The target is the flagellar export chaperone FlgN from an unclassified Marinobacterium, possibly just one domain of it: MANFSEQLNQANSSIDELYSLLQSEFAALTDQDLNRFQEVQPIKLTLLNNIKQFDQHKTRFITEASNPNKSEVSIEKLLSDEQKIAWSHFLSQLKACDELHRKIDQYLSQKIKTTNAILEILQVNKSHSATQLYDEFGTSKLSTIGNKISEA

The starting design is a 65-residue minibinder: MSSPFSFFPDIEIIKIQKWYYKYLRGPDRKEAKQLREILRSAYFDSDDDEVREAIEEIEEEEEEE

Computed backbone of the complex, before any changes:
Amino acid sequence: MANFSEQLNQANSSIDELYSLLQSEFAALTDQDLNRFQEVQPIKLTLLNNIKQFDQHKTRFITEASNPNKSEVSIEKLLSDEQKIAWSHFLSQLKACDELHRKIDQYLSQKIKTTNAILEILQVNKSHSATQLYDEFGTSKLSTIGNKISEA
Amino acid sequence: MSSPFSFFPDIEIIKIQKWYYKYLRGPDRKEAKQLREILRSAYFDSDDDEVREAIEEIEEEEEEE
Repeated sequence: MANFSEQLNQANSSIDELYSLLQSEFAALTDQDLNRFQEVQPIKLTLLNNIKQFDQHKTRFITEASNPNKSEVSIEKLLSDEQKIAWSHFLSQLKACDELHRKIDQYLSQKIKTTNAILEILQVNKSHSATQLYDEFGTSKLSTIGNKISEA
Repeated sequence: MSSPFSFFPDIEIIKIQKWYYKYLRGPDRKEAKQLREILRSAYFDSDDDEVREAIEEIEEEEEEE
């Protein structure tokens, strides 16, 4: 069984790779490269499982190192100076991954809302002018809708 | 690359919508929640007050509807 230092180093390797993977995931979304986005998902799951296993080991490490009478032991009090540096890196990267994944989720939500809005406007415009659709979305962000207006 | 859509992209928009919806509301999205839980666990065990405050702020936003 690997000691905590080795587990932390492995977790840092996994979290660093996850961050790079999430950057690739976001780029795939903005480029509308759906194949690349799909290819990312199983690799992301593997990395997340590695990090989850480390989180479970961390919890056991704290529990086994703690006296039952110690109620508020931070992990930093159990770590060497070298381990504290590695732990601080893990926290920083974990936060960065969370922030980037939230950005990805927000982008997905926005795309769904935009797609729903377009479909609703197309239903309304079955007997109406396409000019109304153009005004609501503007030309720079909705070139697909702008093309529809110019042809109608 | 950016795709110049033609005049009537209904079928493509619907395909893209179903594809995005799969990843927002499907099993794959559970991994984002898992990441958030790991973050909360790590910060709960740590002395980083600035990060703890950021998580509490996010949790308050998620609880408000």

The site is a long, mostly helical surface of FlgN. The binder's first helix runs from target Leu119, past Leu48 and His101, to Trp87, and the loop that follows meets target Ser74 and Glu76. Nothing here is measured in a lab: a model predicts every structure, and its score decides every outcome. All mutations are in the binder, and each variant is made from, and compared with, the best design so far.

Problem: What happens if we change Gln17 to Leu, Trp19 to Glu and Ala42 to Ile?

Solution: The variant ranks worse, and the model cannot place it reliably. Gln17 originally hydrogen-bonds to target Asn116, Trp19 lies against target Leu29, Leu34 and Phe37, and Ala42 touches target Trp87. Putting a charge into that greasy patch in place of Trp19 is a plausible cost, but the three mutations cannot be separated.

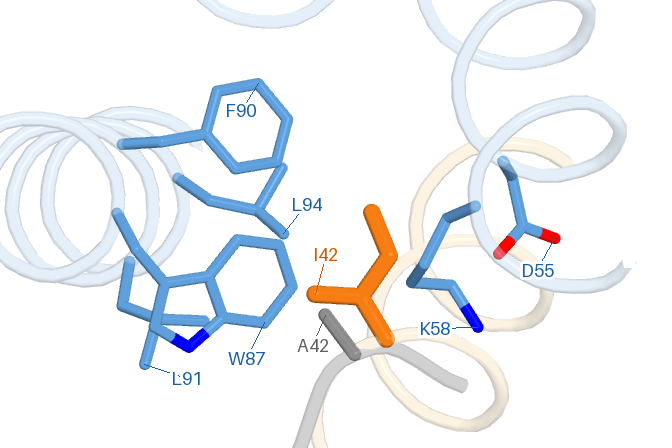
Ala42 to Ile near target Trp87, Phe90 and Leu91, with the old side chain in gray, the new one in orange and target residues in blue. The close-ups each come from a single predicted structure, whose polar contacts are dashed; a bond that most other predictions lack is treated as absent in the text.

Problem: How does the binder fare with Phe7 to Pro, Asp10 to Glu and Ala42 to Asp?

Solution: It is a poorer predicted binder, with no dependable position on the target. Phe7 loses its modelled place on target Ala152, while Asp10 only grazed target Leu122 to begin with. Asp42 would bring a carboxylate up to target Trp87, which may be unfavorable, though it is not tested alone.

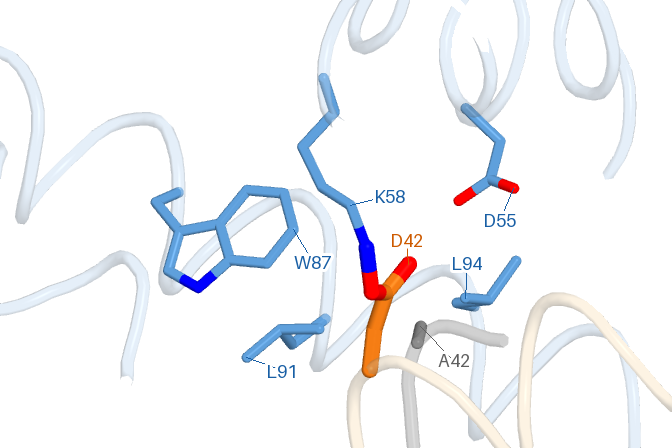
Ala42 to Asp, with target Asp55, Trp87, Leu91 and Leu94.

Problem: What about Phe7 to Gly, Glu31 to Ser and Ile38 to Val?

Solution: The variant ranks about the same and is not kept. Gly7 gives up target Ala152. Ser31 trades packing on target Leu45 and Leu48 for a hydrogen bond to target His101. Val38 loses target Lys52 but keeps Ile51, Asp55 and Leu94. These changes may each be small, or they may cancel.

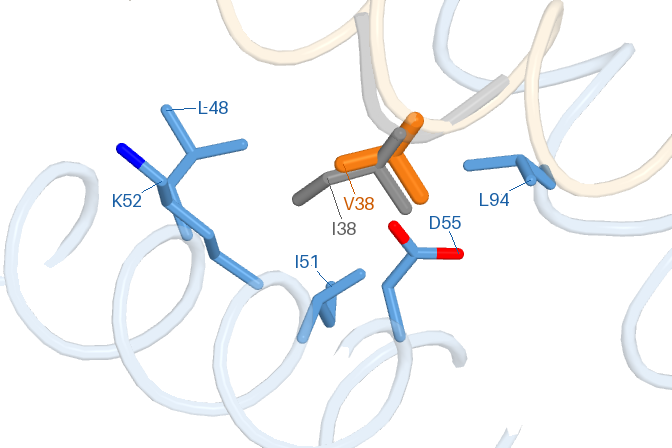
Ile38 to Val among target Ile51, Lys52, Asp55 and Leu94.

Problem: What does Leu39 to Glu do on its own?

Solution: It is predicted to weaken binding greatly. Leu39 rests on target Leu94, Lys95 and Asp98, and without it the model finds no convincing complex. Glutamate would probably have to shed water to sit against the leucine, while also facing the aspartate's negative charge.

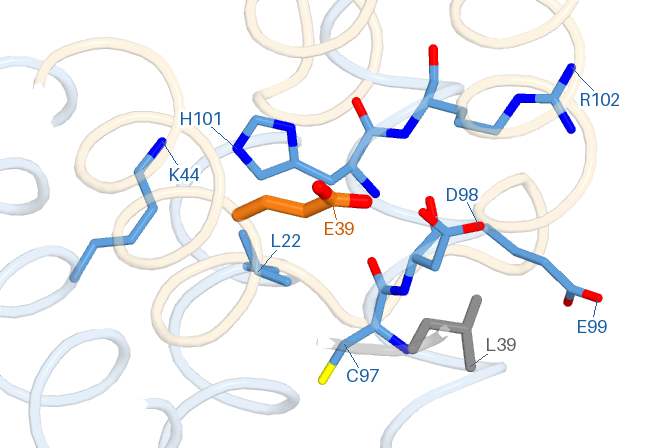
Leu39 to Glu, laid onto the earlier design's pose, with target Cys97, Asp98 and His101.

Problem: What comes of Met1 to Ser, Tyr21 to Lys and Leu24 to Ile?

Solution: This variant is superior by the score and becomes the best design so far. Position 1 has no lasting contact either way, and Lys21 lies on target Ile112 as the tyrosine did. Ile24 keeps Ile112 and adds target Leu108. Farther away, binder Val51 and Ala54 reach target Leu91 and Lys95. Fuller hydrophobic packing could explain the gain, but no single mutation can claim it.

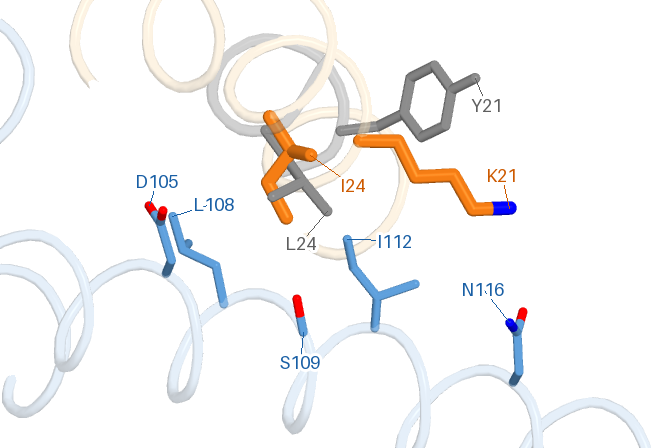
Leu24 to Ile and Tyr21 to Lys beside target Leu108 and Ile112.

Problem: How do Ser1 to Arg, Ala42 to Gln and Asp48 to Leu affect the design?

Solution: It is far less likely to bind, by the model, and its placement becomes uncertain. Ser1 had no regular partner, and Asp48 only brushed target Glu76 and Leu91. That makes a polar glutamine against target Trp87 a reasonable suspect, although replacing Asp48 could also disturb the binder's loop.

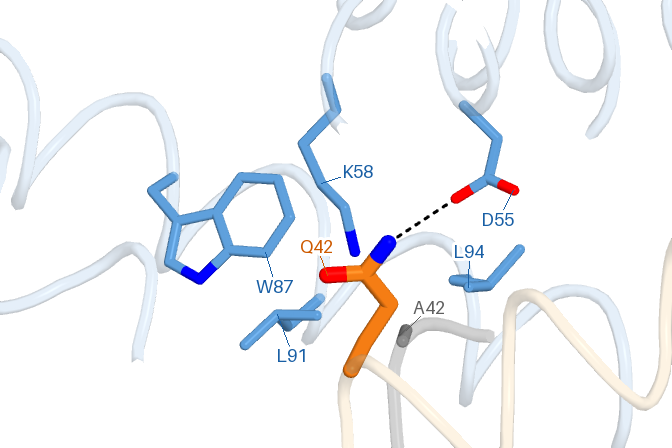
Ala42 to Gln near target Lys58, Trp87 and Leu91.

Problem: What is the effect of Ala42 to Leu alone?

Solution: The variant ranks worse. Alanine sits against target Trp87, whereas the leucine version yields no trustworthy pose. Being hydrophobic is apparently not enough here. Leucine's particular shape may fit poorly, though there are no new contacts to confirm that.

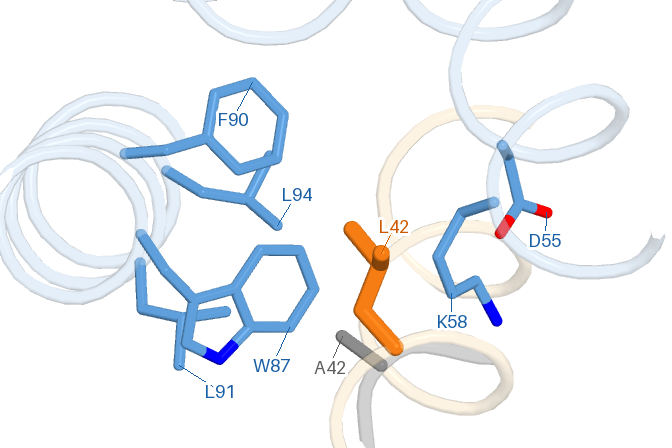
Ala42 to Leu, surrounded by target Trp87, Phe90, Leu91 and Leu94.

Problem: What if we combine Tyr20 to Phe, Ile38 to Gln and Asp48 to Ser?

Solution: The result is a much poorer predicted binder that the model cannot dock with confidence. Tyr20, which lies on target Leu108, Lys111 and Ile112, loses its hydroxyl, and Asp48 had little contact. Gln38 puts an amide where isoleucine met target Ile51 and Leu94. Since Val38 was tolerated, polarity there may be the trouble, but the other mutations could contribute.

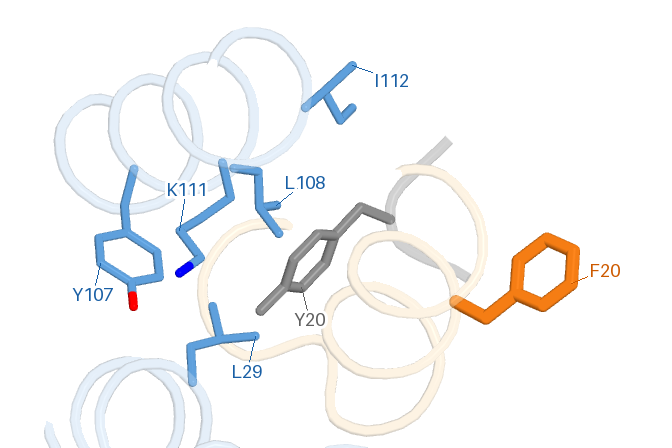
Tyr20 to Phe, overlaid on the earlier design's pose, with target Leu29, Leu108, Lys111 and Ile112.

Problem: Where does Phe7 to Tyr leave us?

Solution: The ranking is essentially unchanged, so Phe7 stays. In this background, neither ring holds a lasting contact with FlgN, and the added hydroxyl seems to have nothing to act on.

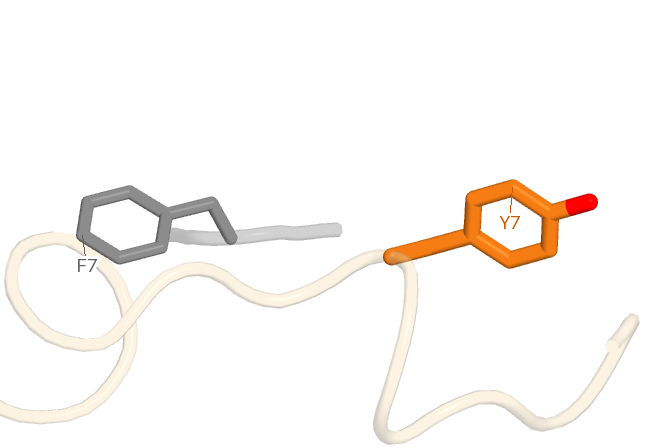
Phe7 to Tyr, with the old binder laid onto the new pose and no target residue near enough to draw.

Problem: What follows from Asp28 to His?

Solution: It is predicted to strengthen binding greatly, and it is carried forward. Asp28 sat close to target Asp105, negative beside negative. His28 packs against target His101, Ile104 and Asp105, and hydrogen-bonds to His101 and to the target backbone. Nearby, binder Ile24 shifts from target Ile112 toward Asp105. The likely benefit is twofold: a repulsion disappears, and a ring that can both pack and hydrogen-bond takes its place.

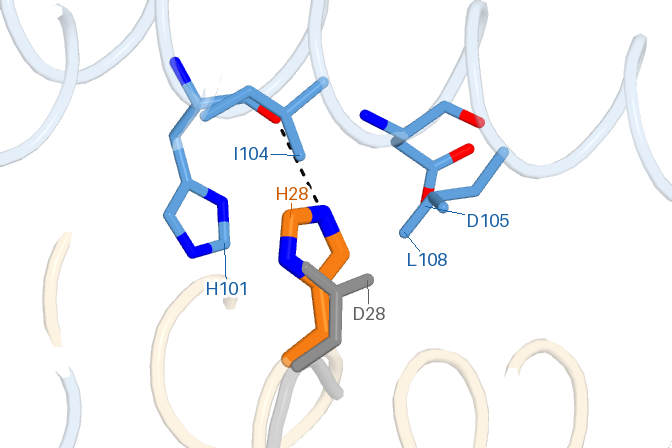
Asp28 to His against target His101, Ile104 and Asp105.

Problem: How does the pair Lys18 to Tyr and Gln34 to Asp perform?

Solution: It is inferior by the score. Position 18 stays clear of the target, while Asp34 turns a glancing contact with target Lys52 into a salt bridge. However, binder Lys30 now sits near that same lysine, binder Tyr23 loses target Glu25 and Phe37, and binder Gln17 loses a hydrogen bond to the target backbone. These costs may outweigh the new charge pair.

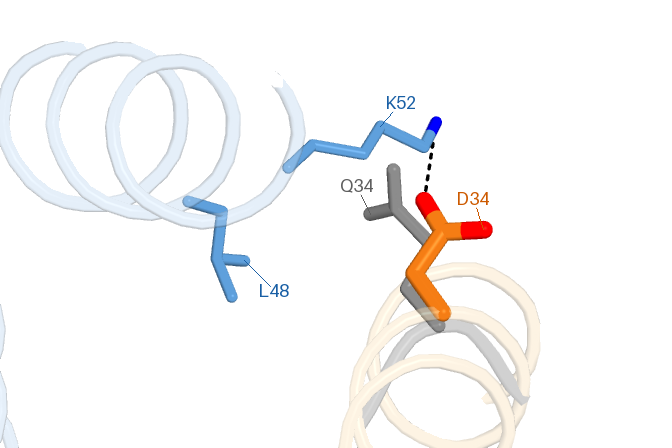
Gln34 to Asp near target Leu48 and Lys52.

Problem: What do we get from Leu35 to Ile with Ala42 to Ile?

Solution: We get a better predicted binder, and both mutations are kept. Ile35 retains target Leu48 and His101 and adds Asp98. Ile42 extends from target Trp87 to Leu91, and binder Asp47 gains a salt bridge to target Lys77.

Isoleucine branches closer to the backbone than leucine, which might suit position 42 better. Yet Ile42 also appeared in the first variant, which ranked worse. Its companions may have masked a benefit there, or Ile35 may be responsible here.

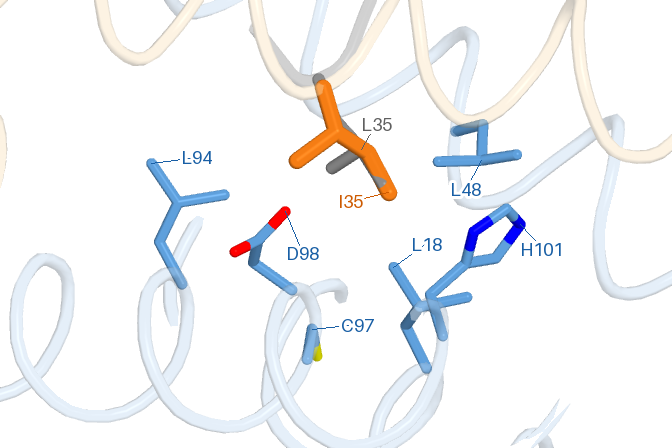
Leu35 to Ile among target Leu48, Asp98 and His101.

Problem: How does the design respond to Glu31 to Gln and Ser46 to Glu?

Solution: It ranks far worse. By now Glu31 forms a salt bridge with target Lys44, and Gln31 keeps the packing but offers only a hydrogen bond in its place. Glu46 loses serine's hydrogen bond to target Glu76 and just skims Ser74. Binder Asp45 and Asp47 also lose hydrogen bonds to the target's Ile75 backbone and Ser74, respectively, suggesting a loosened loop.

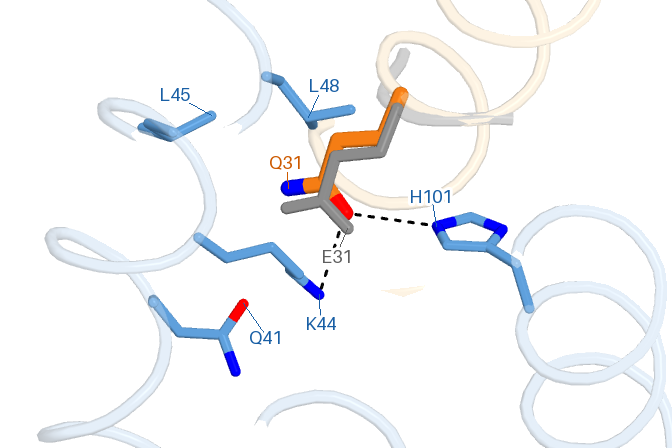
Glu31 to Gln beside target Lys44, Leu45, Leu48 and His101.

Problem: And Ser46 to Glu by itself?

Solution: This is predicted to weaken binding. A hydrogen bond to target Glu76 gives way to two neighboring negative charges, and the backbone bond between binder Asp45 and target Ile75 is lost again. A small hydroxyl seems to suit this spot better than a long acid. The drop is smaller than with Gln31 included, implying that Gln31 adds a cost of its own.

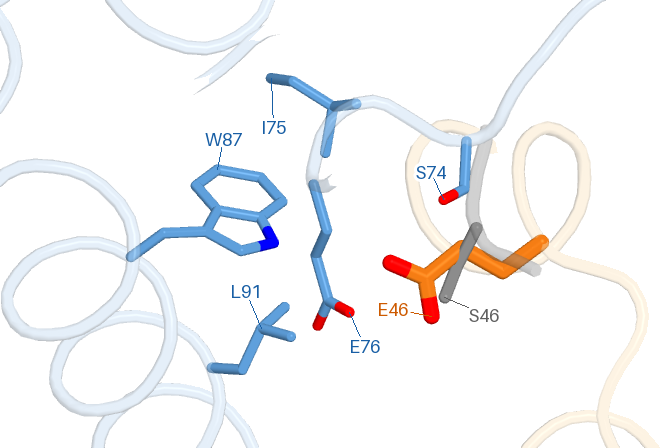
Ser46 to Glu near target Ser74, Ile75 and Glu76.

Problem: What is the outcome of Ile13 to Gln, Glu31 to Gln and Ile58 to Lys?

Solution: The variant is less likely to bind, by the model. Gln13 abandons isoleucine's packing on target Thr115 and Leu119, and Gln31 again lacks the salt bridge to target Lys44. Lys58 on the binder pairs with target Glu99 but also approaches the positive target Arg102. The losses presumably dominate, though their shares are unknown.

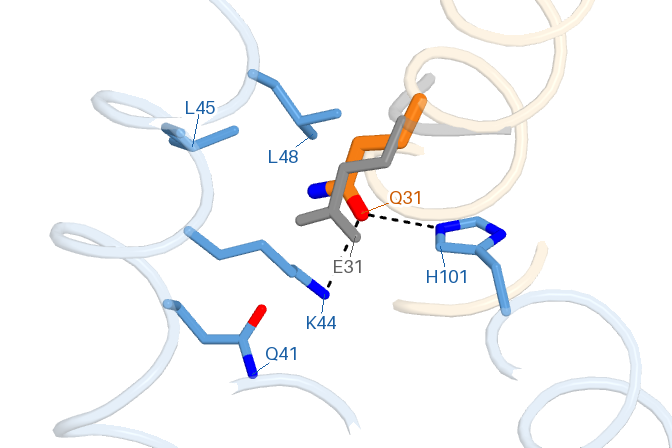
Glu31 to Gln, with target Gln41, Lys44 and His101.

Problem: What happens with Arg36 to Leu and Ser46 to Glu?

Solution: The pair is far inferior by the score. Leu36 cannot make arginine's salt bridge to target Asp98, and Glu46 has no stable partner. The whole binder shifts, and its Asp45 lets go of target Lys58 and Ile62. This is a larger fall than with Glu46 alone, so Arg36 probably helps despite its proximity to target Arg102.

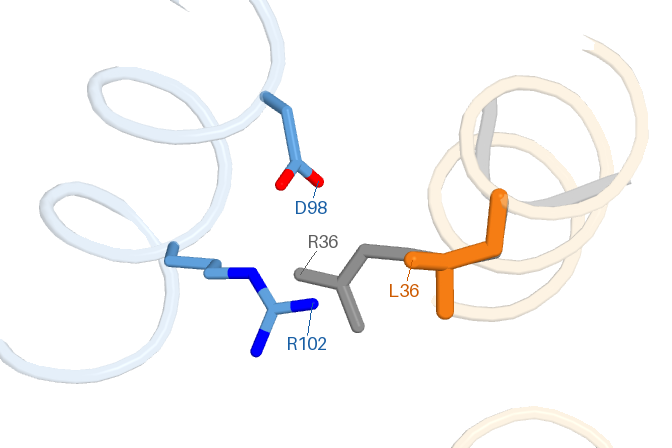
Arg36 to Leu beside target Asp98 and Arg102.

Problem: What does the model make of Ile14 to Asn?

Solution: It ranks about level, and Ile14 is retained. Isoleucine leans on target Leu119, which asparagine hardly reaches. That contact appears dispensable, perhaps because binder Ile13 also covers Leu119.

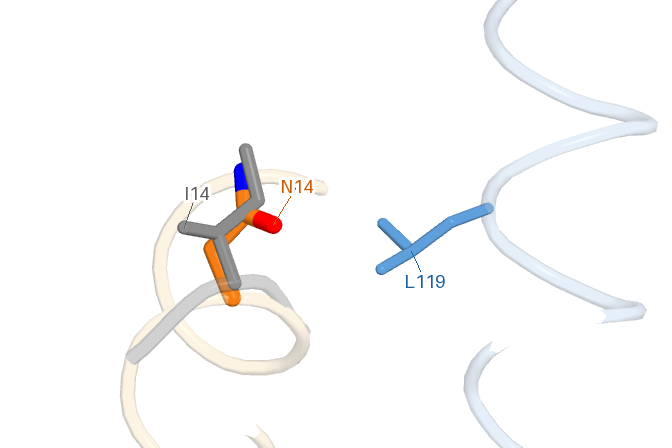
Ile14 to Asn next to target Leu119.

Problem: How do Glu31 to Gln and Ala32 to Gln fare together?

Solution: They make a poorer predicted binder. Alanine only brushed target His101, whereas Gln32 packs against it and hydrogen-bonds to both it and target Asp98. Gln31 loses its packing on His101 and its salt bridge to target Lys44. The extra hydrogen bonds apparently fail to compensate, although Gln32 is not tested separately.

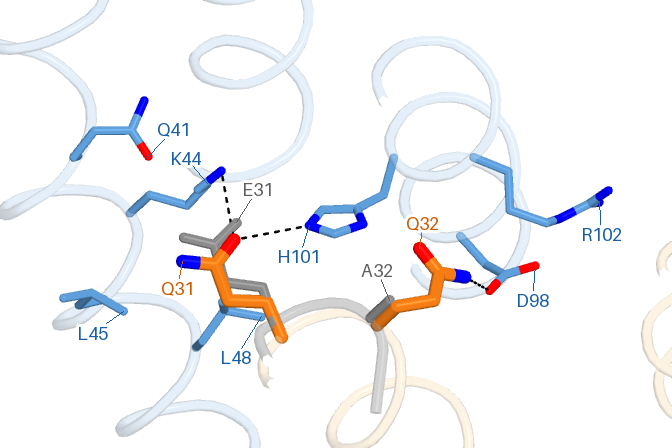
Glu31 to Gln and Ala32 to Gln around target Lys44, Asp98 and His101.

Problem: What results from Gln17 to Arg, Asp47 to Leu and Glu61 to Lys?

Solution: The variant is much less likely to bind, by the model. Arg17 keeps the hydrogen bond to target Asn116 and moves its packing from Thr115 to Leu119. Leu47 forfeits hydrogen bonds to target Ser74 and Glu76 and the salt bridge to Lys77, while Lys61 loses the salt bridge to target Arg102. Binder Ser46 also releases target Glu76. Removing these acidic anchors is the likeliest explanation, though none of the mutations is isolated.

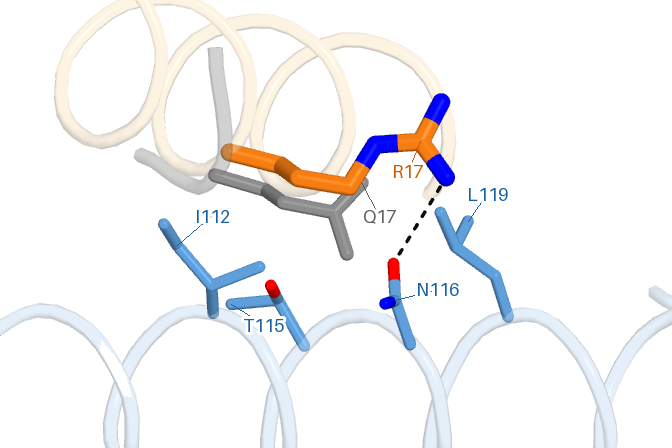
Gln17 to Arg near target Thr115, Asn116 and Leu119.

The best design overall carries Met1 to Ser, Tyr21 to Lys, Leu24 to Ile, Asp28 to His, Leu35 to Ile and Ala42 to Ile. It ranks far better than the start, and the model is confident in its interface.

Its sequence is: SSSPFSFFPDIEIIKIQKWYKKYIRGPHRKEAKQIREILRSIYFDSDDDEVREAIEEIEEEEEEE

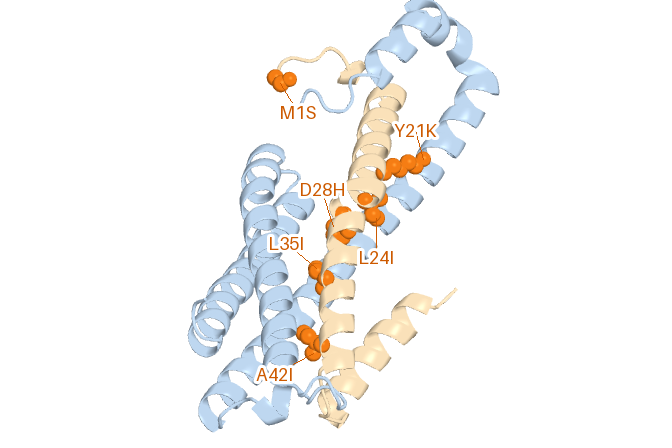
The final complex, with the target in pale blue, the binder in pale orange and side chains that differ from the start as orange spheres.

So what does FlgN want from a binder? The predictions favor a helix with a hydrophobic stripe: Ile13 on target Leu119, Trp19 on Leu29 and Phe37, Tyr20 and Ile24 on Leu108, Ile35 on Leu48, Ile38 on Ile51, Leu39 on Leu94, and Ile42 on Trp87 and Leu91. Of these, only Leu39 has single-mutation evidence that it matters. The clearest gain comes from histidine at binder position 28, packing and hydrogen-bonding by target His101 and Asp105.

Around that stripe, the model prefers matched polar partners: binder Glu31 with target Lys44, Arg36 with Asp98, Asp45 with Lys58, Ser46 with Glu76, Asp47 with Lys77, and Glu61 with Arg102. Binder positions 7 and 14 look forgiving.

The predictions argue against acids at binder positions 28, 39 and 46 and leucine at 42, and more tentatively against polar residues at 38 and 42 and glutamine at 31. They also caution that a new salt bridge or hydrogen bond may not pay off when established contacts are lost along with it.